# An antibody at the strands and loops of a DUF551 protein

A phenylalanine projects from a loop of the target, a DUF551 domain-containing protein from Alphaproteobacteria, and the CDR-H2 loop of an antibody Fv gathers around it. Nearby lie a hydrophobic patch of strand residues and several acidic side chains.

Target sequence: MDRYPIATAPKDGLAIIVSHPDVGAFVMCWNPTATNHLFAPGQTGMWEAPDRSMTWKEGEDGPTEWSHLPA

Starting antibody: VH: QVQLVQSGAEVKKPGSSVKVSCKASGYTFKDLIISWVRQAPGQGLEYLGIIHHKRSMLNYNEKFKGRVTITADKSTSTAYMELSSLRSEDTAVYYCARMTFYKSELLEKTDVWGQGTMVTVSS VL: DVVMTQSPLSLPVTLGQPASISCRSSQSVVNLNGNTRLYWFQQRPGQSPRRLIYKVSNRASGVPDRFSGSGSGTDFTLKISRVEAEDVGVYYCMQAVQFQLTFGQGTKLEIK

Predicted structure:
């Protein structure tokens, strides 16, 4: 499975795999209206699980790599 | 050496909210990875959610999304779980725990649990 | 959701005899990195739970070697080679593939 830098990830709502070595990999999509008042107050747009159970902001704390969902 | 100390027992009316605190000692706030689990009397364990401060991640059990809010206060090394719109079936012991699933063998070898907070929801 | 099913739910055992607890998941509990995220917990009467086994077969700190875990795919087993009085309590399996943790129903171990 090829991995790419997170900066190149599609932000069009496509479900992808995002990852960080500390926590592993998660299926998420970019949601341009998602918020997190605890970790990213006043900001919108972040990675979100398809069931909306989880958000993950960009930046130092966020994912570092992405890959396509397996076929 | 790491301890999690929870707030005391609560008695609540249906429709109200409860906020349980979980104070961590023996490590810095940035390493705070706290899961919340409950146990109704005579029943099994049920996951509520997790806060992972280092990675700025929150996850909630879908059953409780919309009713559970997990927060933290960096200055006091304290995590909080708030459950709203309480019902009688929310009567349970609420635990916080440092249950990490990181790749580090050390973190996976150990866990720390709070003492539990009994929440009773009754008319 | 991944459903975790334990068997038996009640397990009376004679002291010194072996005990075995089964756990089955409704779908794979292998994460995207190939790690099987299957865990076992013990809850003694009146106490908070504690981790016994992580990632199928690895004993947590302070867990005696009479406890062992095994399994693959969707079928997992916790074994106690020689049950001692201190082993009384409820045992839970849990999956942790995607932070959406789910527990088995619990197996209550009692001494006959």
């Amino acid at each position: 499975m090829d991995r790419y830098p997170i900066a190149t990830a599609p932000k069009d709502g496509l479900a992808i795999i995002v990852s960080h070595p500390d926590v592993g990999a998660f299926v998420m999509c970019w949601n341009p209206t998602a918020t997190n008042h605890l970790f990213a107050p006043g900001q919108t747009g972040m990675w979100e699980a398809p069931d909306r159970s989880m958000t993950w902001k960009e930046g130092e704390d966020g994912p570092t790599e992405w890959s396509h969902l397996p076929a | 050496q790491v301890q999690l100390v929870q707030s005391g027992a609560e008695v609540k009316k249906p429709g109200s909210s409860v906020k349980v605190s979980c104070k961590a000692s023996g490590y810095t706030f940035k390493d705070l990875i706290i899961s919340w689990v409950r146990q109704a009397p005579g029943q099994g364990l049920e996951y509520l959610g997790i806060i992972h401060h280092k990675r700025s991640m929150l996850n909630y059990n879908e059953k409780f999304k919309g009713r559970v809010t997990i927060t933290a206060d960096k200055s006091t090394s304290t995590a909080y779980m708030e459950l709203s719109s309480l019902r009688s079936e929310d009567t349970a012991v609420y635990y916080c725990a440092r249950m990490t699933f990181y790749k580090s063998e050390l973190l996976e070898k150990t866990d720390v649990w709070g003492q539990g907070t009994m929440v009773t929801v009754s008319s | 959701d991944v459903v975790m099913t334990q068997s038996p739910l009640s397990l009376p055992v004679t002291l010194g005899q072996p005990a075995s607890i089964s756990c089955r998941s409704s779908q794979s509990v292998v994460n995207l990195n190939g790690n099987t995220r299957l865990y076992w917990f013990q809850q003694r009467p009146g106490q908070s739970p504690r981790r016994l086994i992580y990632k199928v077969s690895n004993r947590a700190s302070g867990v005696p070697d009479r406890f062992s875990g095994s399994g693959s795919g969707t079928d997992f087993t916790l074994k106690i080679s020689r049950v001692e009085a201190e082993d009384v309590g409820v045992y839970y399996c849990m999956q942790a593939v995607q932070f959406q943790l789910t527990f088995g129903q619990g197996t209550k171990l009692e001494i006959k």

All structures and binding outcomes here are computed predictions, not measurements. Numbering runs sequentially along each chain. Each candidate is made from the parent, the best design so far, and compared with it.

## CDR-H2 and the hydrophobic patch

The first candidate carries heavy-chain M57->F/Y102->H. The methionine lies against target V23, F26, M54 and W56, and the CDR-H3 tyrosine against target D22 and V23. Applied to the parent, the pair is predicted to disfavor binding strongly. No reliable arrangement of the complex emerges, so contacts cannot explain the loss.

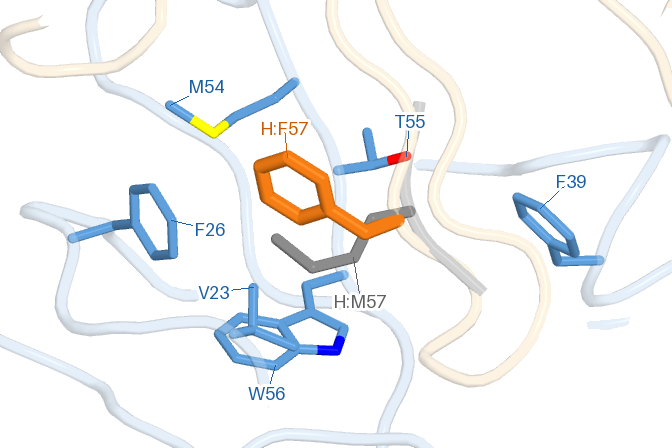
Heavy-chain M57->F, with the old side chain gray, the new one orange, and target residues including V23, F26, M54 and W56 blue. Here and below, any dashes link polar atoms that lie close in one sampled model; the discussion ignores those that don't recur across predictions.

Heavy-chain S56->G/M57->E changes the same methionine and a serine that touches target F39 and K57 and hydrogen-bonds to target D61. This variant is expected to leave the antibody far less able to bind. Its placement is uncertain, but burying a carboxylate among hydrophobic residues is probably costly.

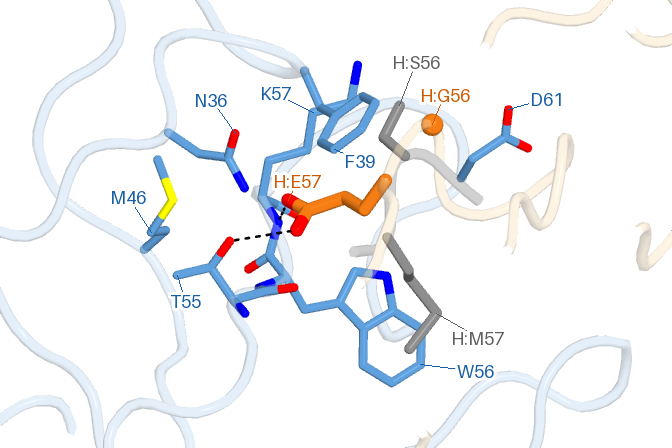
Heavy-chain S56->G/M57->E near target F39, W56, K57 and D61.

Heavy-chain H53->P/S56->G pairs that serine edit with replacement of a histidine resting on target F39. With both edits, the modelled antibody holds the target much less firmly. Its contacts are unresolved. Proline restricts a backbone and glycine loosens it, so either could reshape CDR-H2.

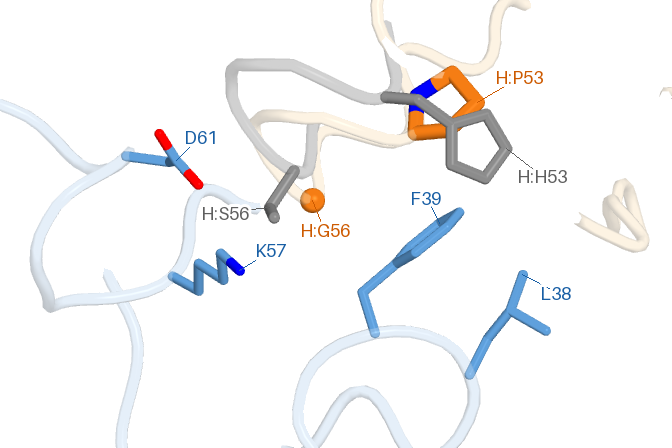
Heavy-chain H53->P/S56->G beside target L38, F39, K57 and D61.

Heavy-chain H52->W comes with light-chain N33->Q. The histidine touches target V23, while the CDR-L1 asparagine grazes target R3 and G24. The prediction is for greatly weakened binding. Tryptophan keeps the V23 contact and glutamine meets G24, but heavy-chain S56 loses target D61, and heavy-chain R55 fits less closely against target D22. The larger ring may displace the loop.

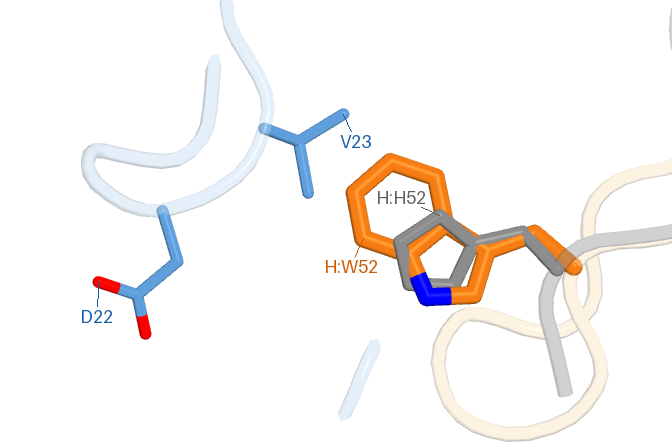
Heavy-chain H52->W beside target D22 and V23.

## The acidic loops and their surroundings

Heavy-chain R55->Y/S56->R/L58->I alters the serine beside target D61, a leucine on target F39, and an extensively connected arginine. That arginine forms a salt bridge with target D22, touches V23 and D61, and hydrogen-bonds with H20, W56 and the E60 backbone. This variant, in short, is predicted to bind far worse. It has no dependable modelled position, and loss of the arginine's polar network is a plausible cause.

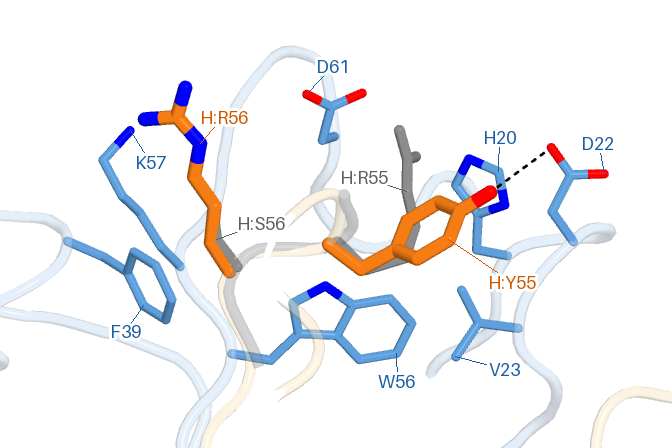
Heavy-chain R55->Y/S56->R among target H20, D22, F39 and D61.

Heavy-chain H52->S/N59->Y replaces the histidine on target V23 and an asparagine that brushes target S53 and M54. On evaluation, computed binding is much weaker than the parent's. The geometry is too uncertain to tell whether shrinking one side chain or enlarging the other matters more.

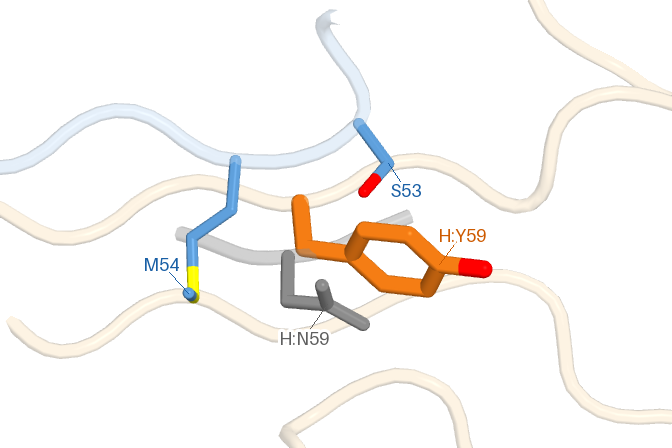
Heavy-chain N59->Y beside target S53 and M54.

Heavy-chain R55->L/S56->L/L58->V puts aliphatic side chains where the parent meets target D22, D61 and F39. Applied to the parent, these edits sharply disfavor predicted binding. The complex is poorly defined, but leucine can supply neither the arginine's charge nor the serine's hydroxyl, probably leaving the target's acids without partners.

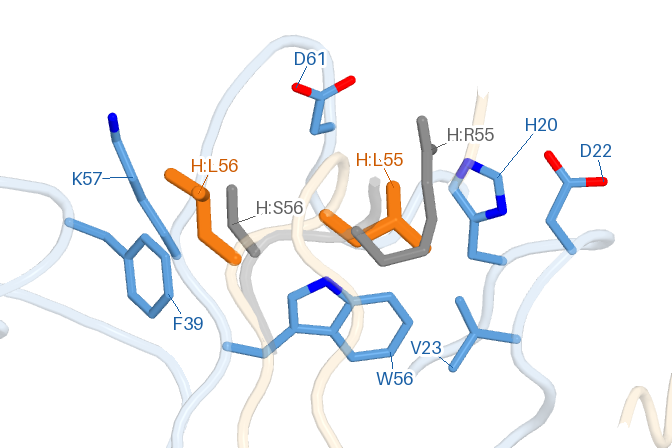
Heavy-chain R55->L/S56->L among target H20, D22, F39 and D61.

Heavy-chain S56->G/K103->R removes the hydroxyl bonded to target D61 and replaces a CDR-H3 lysine that skims target P21. The variant is expected to be far less able to bind. Both new residues make only glancing contact. Heavy-chain R55 gains a salt bridge to target D61, yet heavy-chain H52 leaves target V23 and packing at target D22 loosens. The serine may help seat the whole loop.

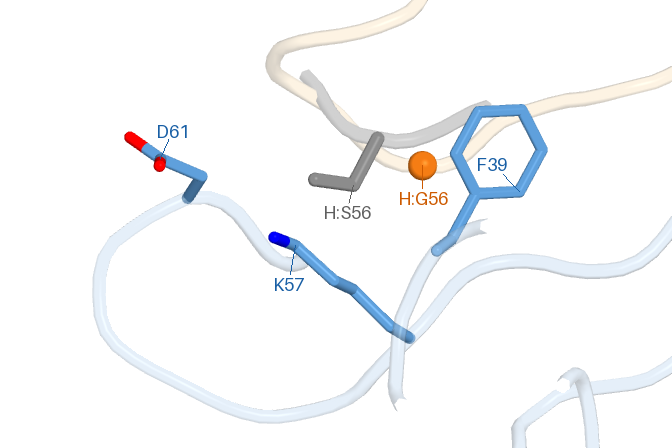
Heavy-chain S56->G beside target F39, K57 and D61.

Heavy-chain R55->Y and light-chain L32->V change the arginine paired with target D22 and a leucine lying on target I17 and A25. With these edits, the antibody's predicted hold is much less firm. No trustworthy contacts emerge. Tyrosine cannot reproduce the salt bridge, though the shorter valine may also contribute.

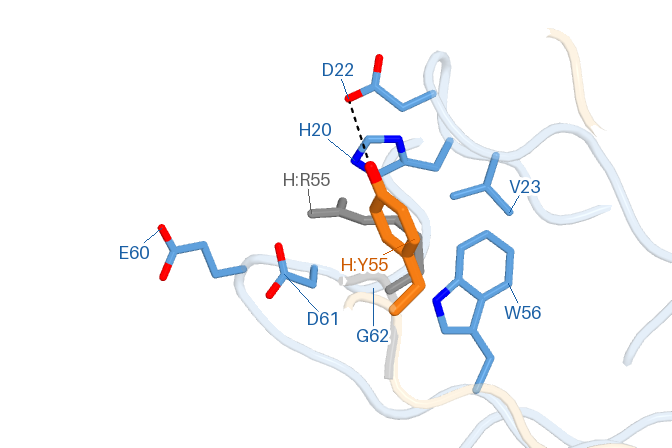
Heavy-chain R55->Y among target H20, D22, W56 and E60.

## The surface from target F26 to F39

Heavy-chain I33->A/H52->D accompanies light-chain F99->S. The isoleucine has no lasting target contact, the histidine touches target V23, and the CDR-L3 phenylalanine covers target V23 and F26. The computed verdict is greatly weakened binding. Alanine stays clear, aspartate grazes target F39, and serine bonds to target S53 and touches M54. Other hydrogen bonds appear, but heavy-chain R55 loses target H20. The new polar contacts apparently cannot compensate for disturbed packing.

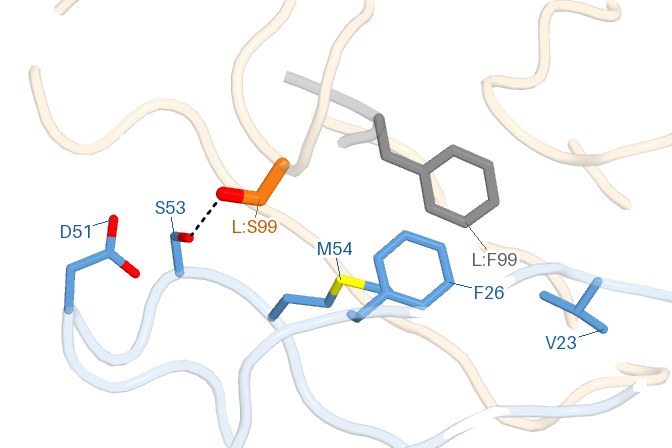
Light-chain F99->S near target V23, F26, S53 and M54.

Heavy-chain S56->I/L58->Q changes two neighbors of target F39, including the hydrogen-bond partner of target D61. Put simply, the variant is predicted to bind far worse. Its position is unsettled, but the exchange plausibly mismatches both sites, putting a hydrocarbon near an acid and an amide against a nonpolar ring.

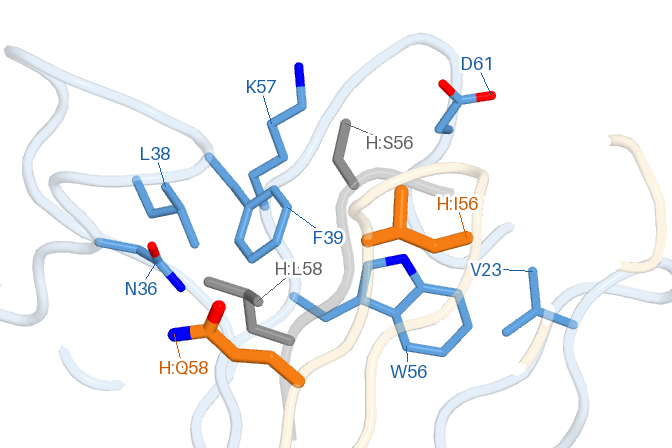
Heavy-chain S56->I/L58->Q near target L38, F39, K57 and D61.

Heavy-chain L58->Y/K103->I replaces the leucine on target F39 and the lysine at the fringe of target P21. Once evaluated, this candidate shows much weaker modelled binding than the parent. It cannot be placed reliably. Tyrosine may be too bulky beside F39, although the lysine edit could share responsibility.

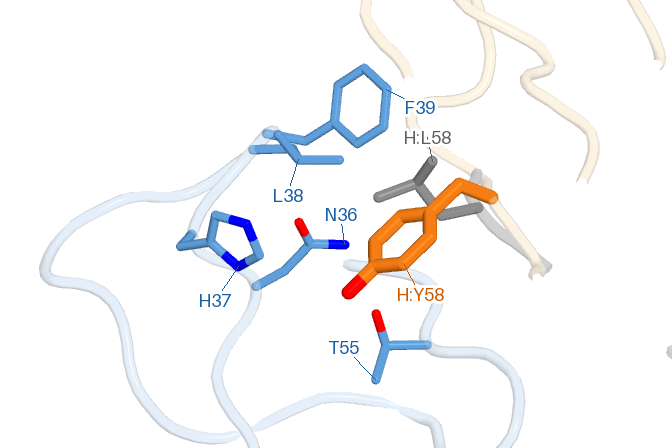
Heavy-chain L58->Y near target N36, L38, F39 and T55.

Heavy-chain H53->F/L58->I/N59->T changes two residues touching target F39 and the asparagine that lightly meets target S53 and M54. Applied to the parent, the combination favors predicted binding and is carried forward. Phenylalanine and isoleucine both stay on F39, while threonine settles against M54. A closer hydrophobic fit is the likely reason, though no single edit can be credited.

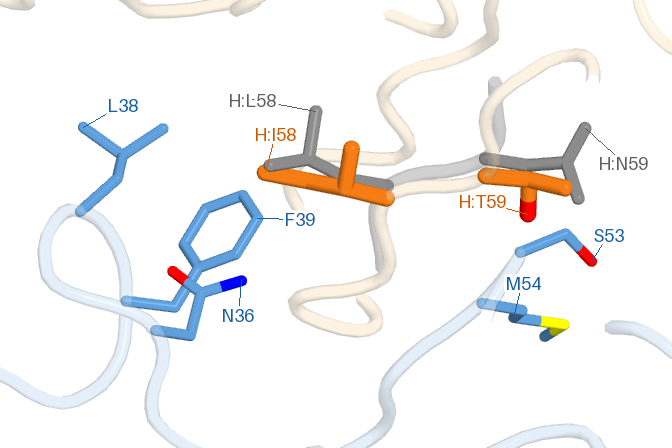
Heavy-chain L58->I/N59->T beside target F39, S53 and M54.

## The CDR-H3 rim and the central strands

Heavy-chain S56->E/Y102->R replaces the serine bonded to target D61 and the tyrosine now lying across target D22, V23 and G24. The variant is expected to be less able to bind than its parent. Glutamate forms a salt bridge with target K57 but sits close to D61, and arginine bonds to the D22 backbone. Heavy-chain F53 also loses target F39. Repulsion between the acids and poorer packing may outweigh the new bonds.

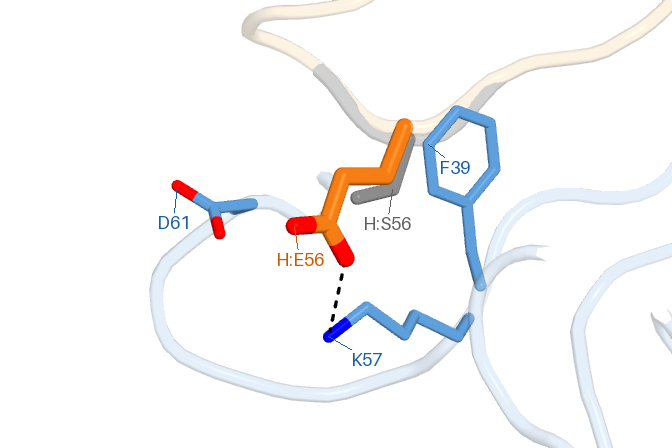
Heavy-chain S56->E beside target F39, K57 and D61.

Heavy-chain Y102->H changes that same tyrosine, alongside light-chain R37->L at a CDR-L1 position without persistent target contact. With this pair, the modelled antibody holds the target more firmly and becomes the parent. Histidine touches target D22 and V23 and hydrogen-bonds to the P21 backbone, so a smaller polar ring may suit this rim. Leucine remains off the interface, but could help indirectly.

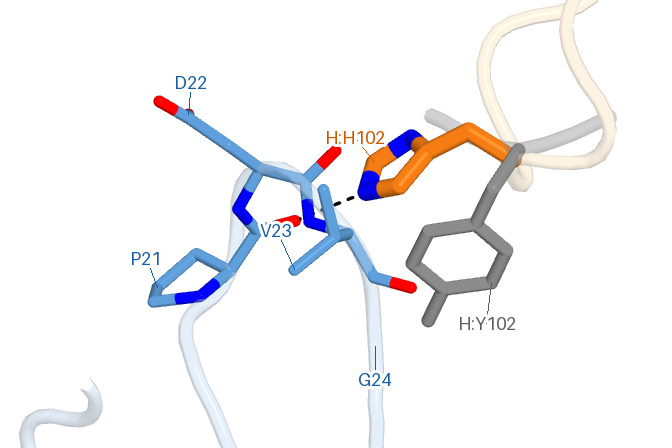
Heavy-chain Y102->H beside target P21, D22, V23 and G24.

Heavy-chain T59->N/H102->G replaces the threonine resting on target S53 and M54 and the histidine bonded to target P21. The prediction is for weakened binding, so the parent stands. Asparagine hydrogen-bonds to S53 and touches M54, but glycine makes no stable contact, and heavy-chain M57 loses target M54. The lost contacts probably matter more than the added bonds.

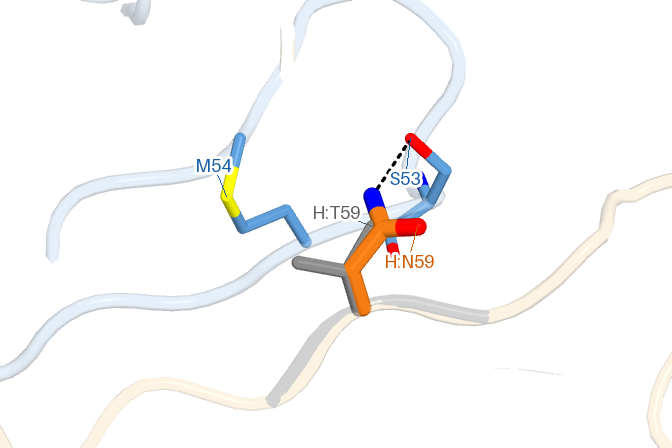
Heavy-chain T59->N beside target S53 and M54.

Heavy-chain M57->F comes with light-chain N33->D. The methionine lies on target V23, F26, M54 and W56, and in this parent the asparagine bonds to the target A25 backbone. The upshot is better predicted binding, and both edits are kept. Phenylalanine retains those contacts except F26, while aspartate disengages. Light-chain F99 regains target V23, although hydrogen bonds to target T55 and S53 disappear. These mixed changes do not clearly explain the gain.

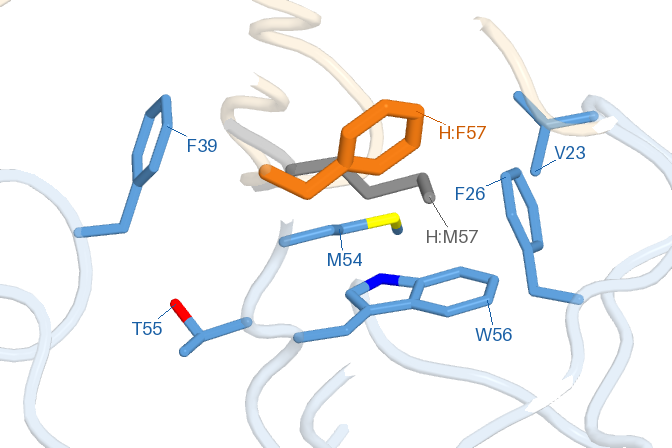
Heavy-chain M57->F among target V23, F26, M54 and W56.

## The whole interface

The best design carries heavy-chain H53->F/M57->F/L58->I/N59->T/Y102->H and light-chain N33->D/R37->L. It is predicted to bind far better than the starting antibody, through a confidently modelled interface.

Final antibody: VH: QVQLVQSGAEVKKPGSSVKVSCKASGYTFKDLIISWVRQAPGQGLEYLGIIHFKRSFITYNEKFKGRVTITADKSTSTAYMELSSLRSEDTAVYYCARMTFHKSELLEKTDVWGQGTMVTVSS VL: DVVMTQSPLSLPVTLGQPASISCRSSQSVVNLDGNTLLYWFQQRPGQSPRRLIYKVSNRASGVPDRFSGSGSGTDFTLKISRVEAEDVGVYYCMQAVQFQLTFGQGTKLEIK

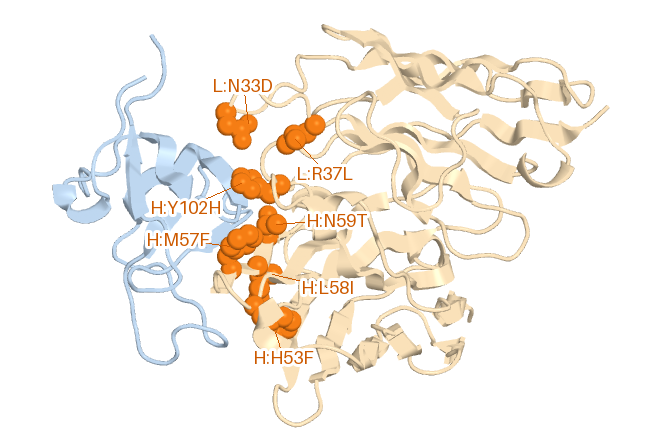
The final complex, with the target pale blue, the antibody pale orange, and side chains that differ from the start as orange spheres.

The predictions favor a polar anchor beside a fitted hydrophobic surface. Heavy-chain R55 supplies charge and hydrogen bonds around target H20, D22 and E60, while heavy-chain S56 offers a small hydroxyl to target D61. Every candidate replacing either fares worse, though always with other edits present.

For packing, they favor heavy-chain F53 and I58 on target F39, heavy-chain T59 on target M54, and heavy-chain F57 with light-chain F99 over the target V23, F26 and W56 patch. Heavy-chain H102 provides a compact polar ring at the rim. Context matters: heavy-chain M57->F/Y102->H sharply weakens predicted binding in the starting antibody, yet both edits belong to the best design.

The predictions argue against acids at heavy-chain 52, 56 or 57, glycine or proline in the contacting stretch of CDR-H2, bulky rings at heavy-chain 52, 58 or 59, and giving up hydrophobic contact merely to add hydrogen bonds.